Interviewer: What is the target?

Designer: A thioredoxin family protein from a Deltaproteobacteria bacterium. The site lies around its Trp-Cys-Gly-Pro-Cys motif and takes in nearby loops and parts of helices.

Interviewer: The binder is a nanobody, and numbering runs sequentially along each chain.

Here is the target: MSKVIELNDDTFKTAIADAPLAFVDFYADWCGPCRLFSPVFSRVAEKHDDLRFFKIDGDLHAQSRADVTIDNLPFVAAYRNGAFIEGFSTTVEAGLESFIARMKAKNAK

And the starting design: EVQLLESGGGLVQPGGSLRLSCAASGRTSRIPGIGWFRQAPGKGREFVATISRRSGLAYYGDSVKGRFTISRDNSKNTAYLQMNSLRAEDTAVYYCAAIVRKDAYYDEPEDYDYWGQGTQVTVSS

In silico complex, binder last:
Amino acid sequence: MSKVIELNDDTFKTAIADAPLAFVDFYADWCGPCRLFSPVFSRVAEKHDDLRFFKIDGDLHAQSRADVTIDNLPFVAAYRNGAFIEGFSTTVEAGLESFIARMKAKNAK
Amino acid sequence: EVQLLESGGGLVQPGGSLRLSCAASGRTSRIPGIGWFRQAPGKGREFVATISRRSGLAYYGDSVKGRFTISRDNSKNTAYLQMNSLRAEDTAVYYCAAIVRKDAYYDEPEDYDYWGQGTQVTVSS
């Protein structure tokens, strides 16, 4: 069962606000590397039961990325209680795991 | 039908900047994406950057990210490629291209329906 929940502009703010630490995969249907990254993101999400993972089409749902500057794709954004922390563009599992670890340490302050 | 016209190419020194323009005309209301590709002599066509006309969301090839910025002005049916920190390896003919079909990959040249004639960019000391 997929742990990653698909969002849109209507569900984004509520879903992110309900999560103490959340990670969002911003993708686009026309982005080849995004499609290859999707199973990587899902696999990592299943390893982290204590965290919330979402995905959203950033081309269709531009309001949800109003607070984020996406400089390339795929793009992972971290949120603490609905507030944007940091974003990171990666295509590999090791990069994503490193980003998650940094966001958990950053929020432990 | 769609016609694309590139401009802004030229000769520039290493470390310099150029701004390319791609003006679209014809049946432009159905162009969801505009991209830039480049081709150096003896090489295949390399993806440079693409932009969604709907949202302005952009995607870059690894060789140019951080140095090039793509943008669009939908009121003029024009896409722009700002090229900074230019290097000798950026020397190429730059082509803009447009997608009109659905279910396209914006980094795949075979998925682009219309192409401009190209504009030469030469980076030389």
């Amino acid at each position: 069962m997929s742990k990653v929940i698909e969002l849109n502009d209507d569900t984004f703010k509520t879903a992110i606000a309900d999560a103490p630490l959340a990670f969002v995969d911003f993708y686009a249907d026309w982005c080849g590397p995004c499609r290859l990254f999707s199973p990587v993101f899902s696999r990592v999400a299943e390893k982290h039961d204590d965290l919330r993972f979402f995905k959203i089409d950033g081309d269709l749902h531009a309001q949800s990325r109003a607070d984020v500057t996406i400089d390339n794709l795929p793009f992972v954004a971290a949120y603490r209680n609905g507030a944007f922390i940091e974003g990171f563009s990666t295509t590999v599992e090791a990069g994503l795991e490193s980003f998650i670890a940094r966001m958990k340490a950053k929020n432990a302050k | 039908e769609v016609q694309l016209l590139e401009s802004g190419g030229g000769l520039v020194q290493p470390g310099g900047s150029l701004r390319l323009s791609c003006a679209a005309s014809g049946r432009t209301s159905r162009i969801p994406g505009i991209g830039w590709f480049r081709q150096a002599p003896g090489k295949g066509r390399e993806f440079v950057a693409t932009i969604s006309r709907r949202s302005g969301l952009a995607y870059y090839g690894d060789s140019v990210k951080g140095r090039f910025t793509i943008s669009r002005d939908n009121s003029k049916n024009t896409a722009y490629l700002q090229m900074n920190s230019l290097r000798a390896e950026d020397t190429a003919v730059y082509y803009c291209a447009a997608i009109v079909r659905k279910d396209a990959y914006y980094d795949e040249p075979e998925d682009y329906d219309y192409w401009g004639q190209g504009t030469q960019v030469t980076v030389s000391s």

How do they meet?

Designer: Binder CDR2 lies against target Trp30, Asp59, Arg65 and Leu73, while CDR3 meets Trp30, Gly32 and Arg35. All structures and outcomes here are computed predictions, with no assay behind them. Each round edits the best design so far, which we call the reference.

Interviewer: Take Y106E. Binder Tyr106, in CDR3, rests on target Trp30 and shares a backbone-to-backbone hydrogen bond with it. Would the variant bind less well than the reference?

Designer: Yes, far less well, by prediction. No reliable pose emerges. Glutamate could still offer the backbone bond, so the likely trouble is putting a charge where a ring lay against tryptophan.

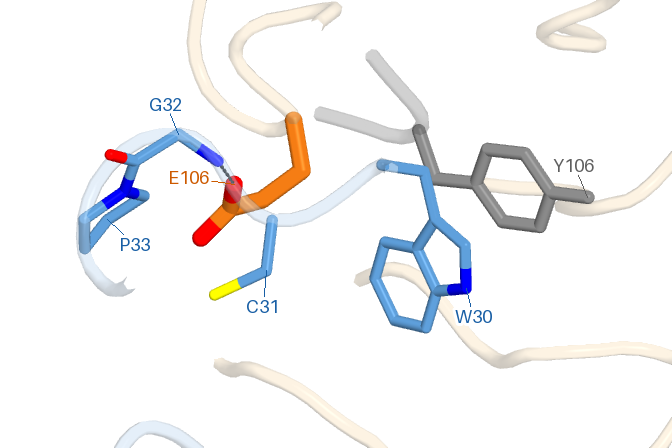
Y106E beside target Trp30, Cys31, Gly32 and Pro33, with the old side chain gray, the new one orange and target residues blue. Throughout, dashed lines are the polar contacts of just the one model drawn; the text goes by what most predictions agree on, which may be fewer bonds.

Interviewer: Binder Tyr105, next door, lies against target Gly32 and Arg35 and hydrogen-bonds to that arginine. How does Y105T rank against the reference?

Designer: They look about equivalent in predicted binding, so Tyr105 stays. Threonine gives up the packing but keeps a hydrogen bond to Arg35, which suggests the ring is dispensable here.

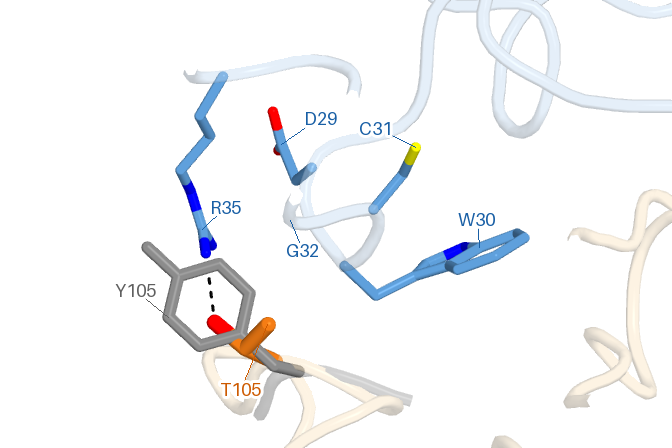
Y105T with target Asp29, Trp30, Cys31, Gly32 and Arg35.

Interviewer: Y106V replaces the binder tyrosine on target Trp30. Should I worry about binding?

Designer: Yes, it is predicted to worsen greatly, and the complex can't be placed with confidence. Valine is uncharged, so a greasy side chain alone seems insufficient. It probably lacks the ring's reach and flat face.

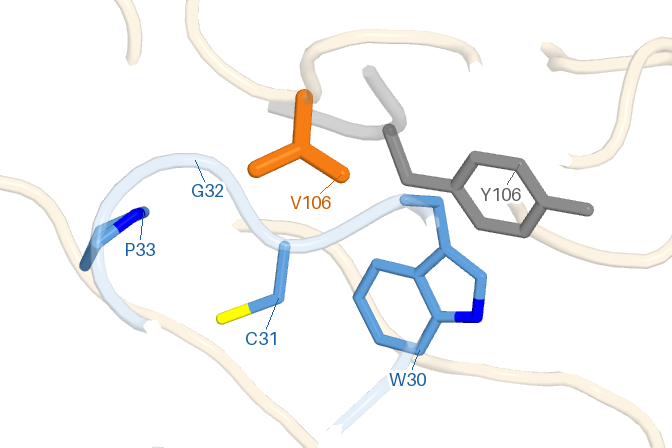
Y106V with target Trp30, Cys31, Gly32 and Pro33.

Interviewer: Rate Y106P, at that same contact with target Trp30: positive, negative or null for affinity?

Designer: Strongly negative, most likely, with no dependable pose. Proline has no aromatic ring or backbone NH, and it constrains the loop. Any of those could matter.

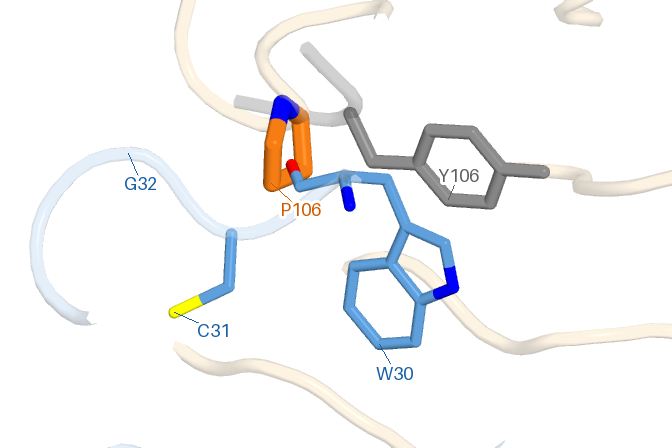
Y106P, laid onto the earlier design's pose, with target Trp30, Cys31 and Gly32.

Interviewer: S52D/Y59W changes CDR2. Binder Ser52 touches target Trp30 and hydrogen-bonds to Asp59, while binder Tyr59 leans on Trp30 and Pro33. Would this weaken binding?

Designer: Yes, the prediction is far weaker, without a credible pose. The new aspartate might repel target Asp59, or the tryptophan might crowd the site. The pair doesn't separate those possibilities.

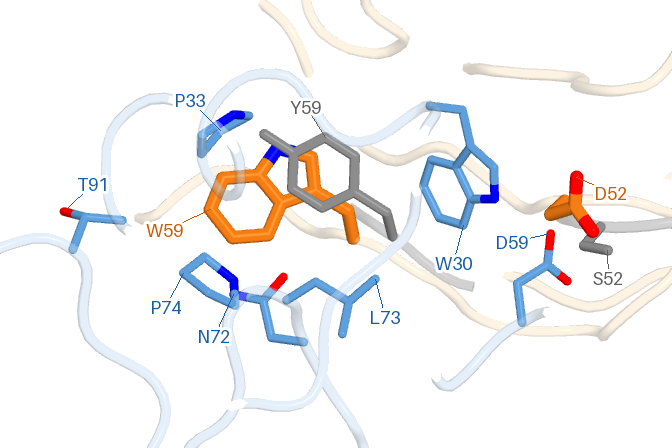
S52D/Y59W with target Trp30, Pro33, Asp59, Asn72, Leu73, Pro74 and Thr91.

Interviewer: Binder Ser55, also in CDR2, sits against target Asp59 and hydrogen-bonds to both it and Arg65. Which binds more strongly, S55R or the reference?

Designer: The reference, by a wide predicted margin. The variant's placement is uncertain. Arginine might seem a natural partner for Asp59, but it brings bulk and a positive charge near Arg65, where a small hydroxyl apparently fits.

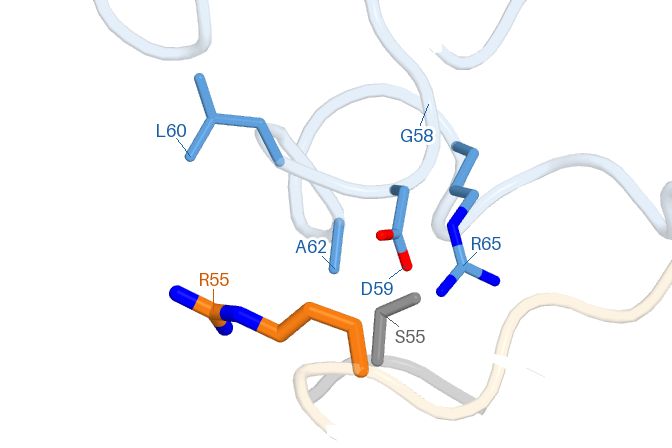
S55R with target Gly58, Asp59, Leu60, Ala62 and Arg65.

Interviewer: In CDR2, binder Arg54 forms a salt bridge with target Asp59, and Ala58 just grazes Asn72 and Leu73. Could R54S/A58S wreck binding?

Designer: No, it should enhance it, and this becomes the reference. Ser54 hardly reaches Asp59, but Ser58 makes a backbone-to-backbone hydrogen bond with target Leu73. Binder Tyr59 gains a hydrogen bond to the Trp30 backbone and contact with Cys31, and framework Tyr60 settles against target Asn72. The strand seems to seat more closely, outweighing the lost salt bridge, though neither edit can take the credit alone.

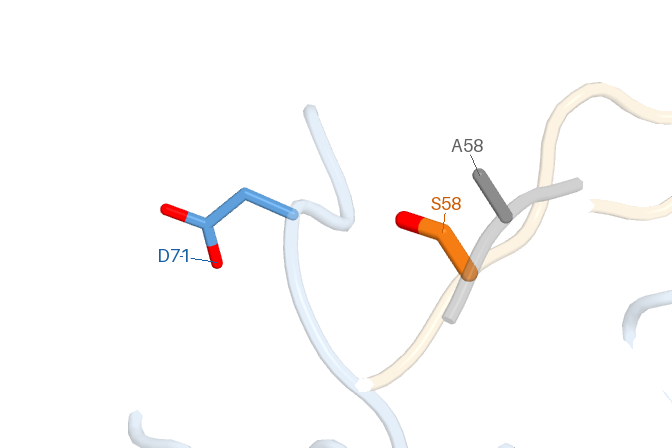
A58S with target Asp71.

Interviewer: How do you rate S52V/Y59T? Binder Ser52 still meets target Trp30 and Asp59. Binder Tyr59 bonds to the Trp30 backbone and nestles against Trp30, Cys31, Pro33 and Leu73.

Designer: Very negative for predicted affinity, and no trustworthy pose results. Valine can't make the serine's hydrogen bond, and threonine is probably too short to fill the tyrosine's place. Either could be responsible.

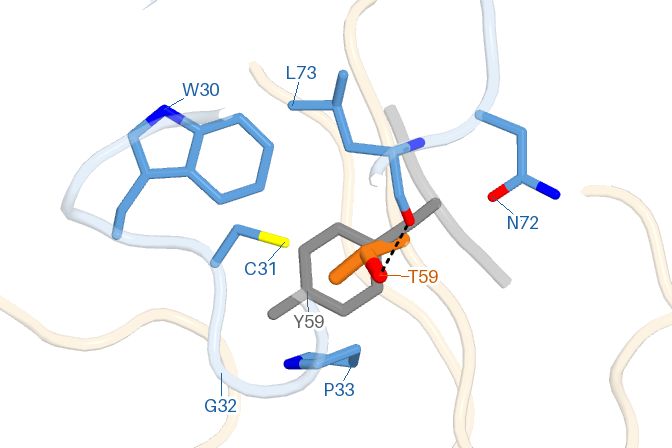
Y59T with target Trp30, Cys31, Gly32, Pro33, Asn72 and Leu73.

Interviewer: Y106W changes the binder tyrosine that packs against target Trp30 and bonds to its backbone. Would it bind less well?

Designer: No, it is predicted to bind better, so Trp106 is carried forward. Both interactions with Trp30 remain. Elsewhere, binder Leu57 loses touch with target Arg65, and binder Asp107 loses a hydrogen bond to the Gly32 backbone. The contacts don't explain the gain, but a broader aromatic face on Trp30 is plausible, given how glutamate, valine and proline fare.

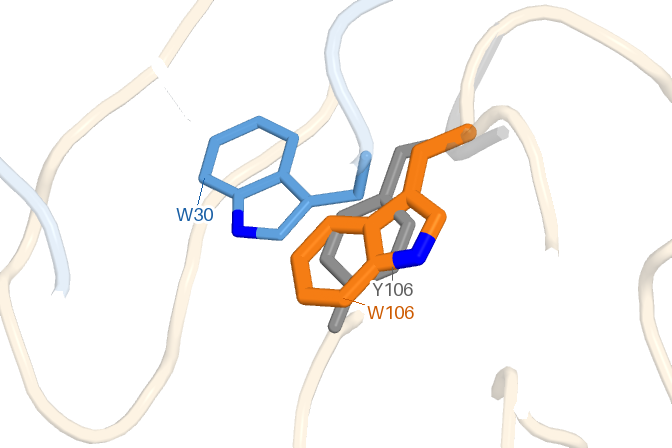
Y106W with target Trp30.

Interviewer: Binder Leu57, in CDR2, sits among target Trp30, Gly58, Asp59, Ile70 and Leu73. Rank L57Y against the reference.

Designer: The reference is predicted to bind much more strongly. Tyrosine reaches target Tyr27, Ala28 and Arg65 and hydrogen-bonds to the Tyr27 backbone, but leaves Leu73. Binder Ser55 gains a backbone bond to Arg65, and Tyr60 touches Asp71. Meanwhile, binder Ser52 comes off Trp30, Ser58 loses its bond to Leu73, and Tyr59 leaves Cys31. The larger ring appears to push its neighbours out of position, at a cost the new contacts don't repay.

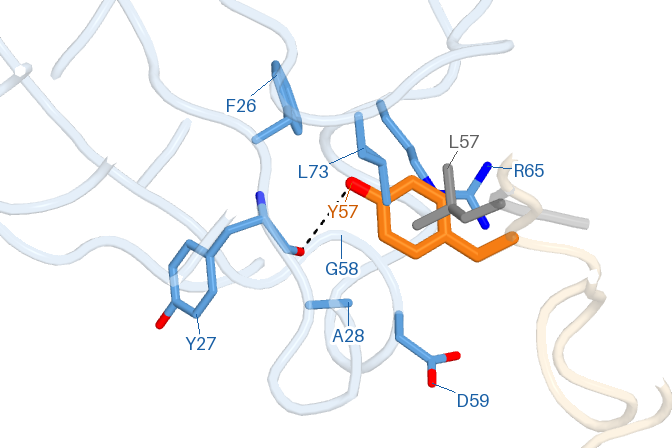
L57Y with target Phe26, Tyr27, Ala28, Gly58, Asp59, Arg65 and Leu73.

Interviewer: S52V by itself replaces the binder serine that touches target Trp30 and bonds to Asp59. Is that a cause for concern?

Designer: Yes, predicted binding falls sharply and the pose is unresolved. So this edit suffices for a large loss without Y59T. Losing the hydroxyl, adding a branch in a tight space, or both could explain it.

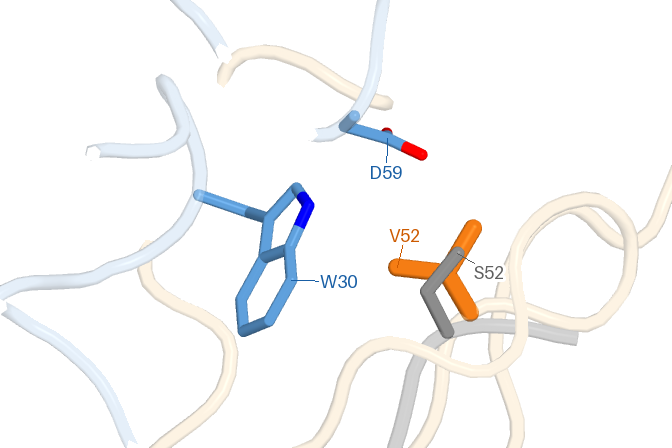
S52V with target Trp30 and Asp59.

Interviewer: Binder Ser54 only brushes target Asp59, while Ser55 presses against it and hydrogen-bonds to it. Is S54I/S55G positive, negative or null?

Designer: Heavily negative, the prediction says, with no convincing pose. I suspect the missing Ser55 hydroxyl, which would fit S55R too, but isoleucine beside a charged patch could contribute.

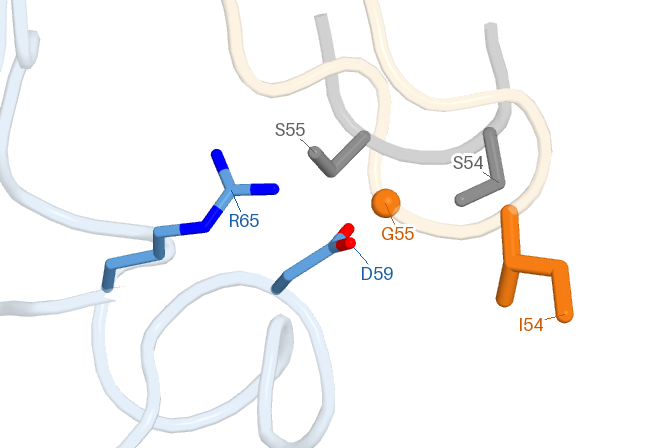
S54I/S55G with target Asp59 and Arg65.

Interviewer: S52G/S58L changes binder Ser52, with its contacts to target Trp30 and Asp59, and Ser58, whose backbone pairs with Leu73. Would binding be weaker?

Designer: Yes, much weaker as modelled, and no pose is well supported. Glycine adds no bulk but, like valine, can't offer a hydroxyl to Asp59. Leucine might also disturb the backbone pairing, so the blame stays unassigned.

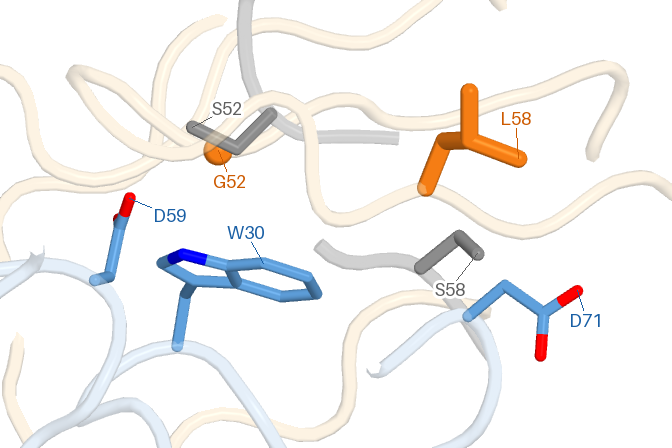
S52G/S58L with target Trp30, Asp59 and Asp71.

Interviewer: Binder Trp106 lies on target Trp30, backbone bonded to backbone. Which ranks higher, W106V or the reference?

Designer: The reference is far ahead in predicted binding, and the variant finds no secure pose. Valine does poorly in both backgrounds, which reinforces the case for an aromatic ring.

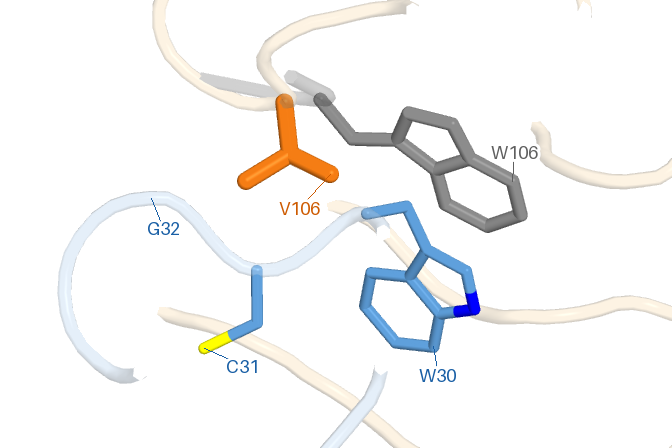
W106V, laid onto the earlier design's pose, with target Trp30, Cys31 and Gly32.

Interviewer: Binder Ala104, in CDR3, has only glancing contact with target Asp29 and Trp30. Should A104V worry me?

Designer: No, it is expected to improve binding, and Val104 joins the reference. It only skims Trp30, so the contacts offer no explanation. It might steady the loop, but that is a guess.

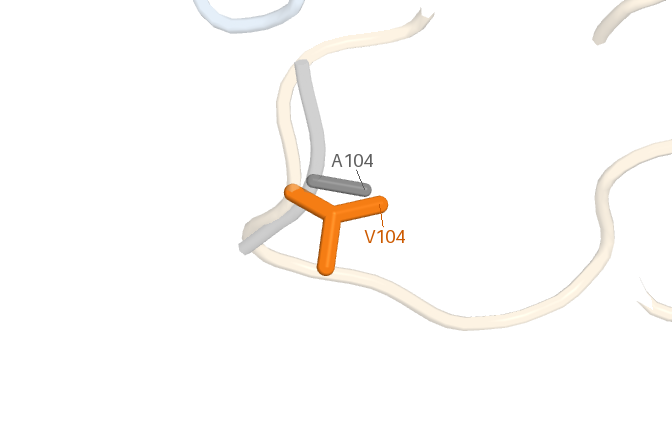
A104V, with no target residue close enough to be drawn.

Interviewer: Rate Y59I/Y105F. Binder Tyr59 bonds to the target's Trp30 backbone and touches Trp30, Cys31, Pro33 and Leu73. Binder Tyr105 lies along Trp30, Cys31, Gly32 and Arg35, hydrogen-bonding to the arginine.

Designer: Negative for predicted affinity, so the reference stands. Ile59 keeps Trp30, Cys31 and Leu73 but loses Pro33 and the hydrogen bond. Phe105 keeps its packing but loses the bond to Arg35. The missing hydroxyls may be the cause, though their shares can't be separated.

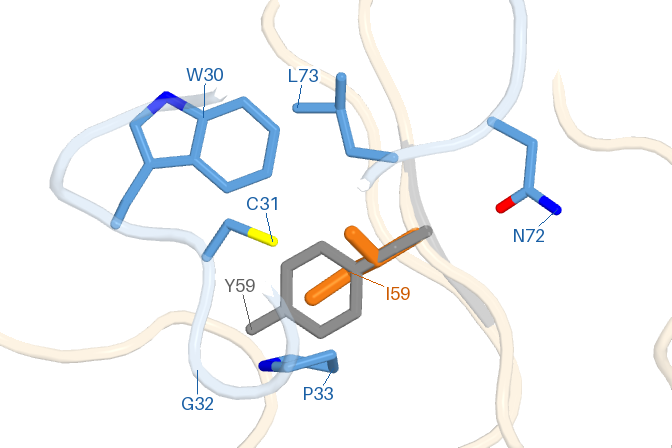
Y59I with target Trp30, Cys31, Gly32, Pro33, Asn72 and Leu73.

Interviewer: Which design is best overall?

Designer: The one carrying R54S/A58S/A104V/Y106W. It has a confidently modelled interface and is predicted to bind far better than the start.

Its sequence is: EVQLLESGGGLVQPGGSLRLSCAASGRTSRIPGIGWFRQAPGKGREFVATISRSSGLSYYGDSVKGRFTISRDNSKNTAYLQMNSLRAEDTAVYYCAAIVRKDVYWDEPEDYDYWGQGTQVTVSS

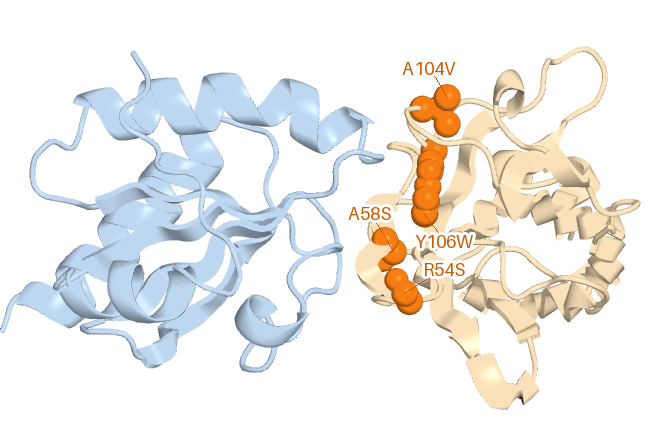
The whole final complex, with the target pale blue, the binder pale orange and side chains that differ from the start as orange spheres.

Interviewer: What does this target want from a binder?

Designer: The predictions favor surrounding target Trp30. That means an aromatic residue at binder position 106, with tryptophan ahead of tyrosine, along with Leu57 and probably Tyr59, whose edits all come paired with others. They favor small hydroxyl side chains at binder positions 52 and 55, facing target Asp59, and backbone pairing between binder Ser58 and target Leu73.

Binder position 105 accepts tyrosine or threonine, both of which bond to target Arg35. Val104 helps for unclear reasons, and the Arg54 salt bridge can go, at least alongside A58S.

They disfavor glutamate, valine or proline at binder position 106, valine at 52, arginine at 55 and tyrosine at 57. On this surface, preserving the close fit of CDR2 appears to matter more than reaching for extra contacts.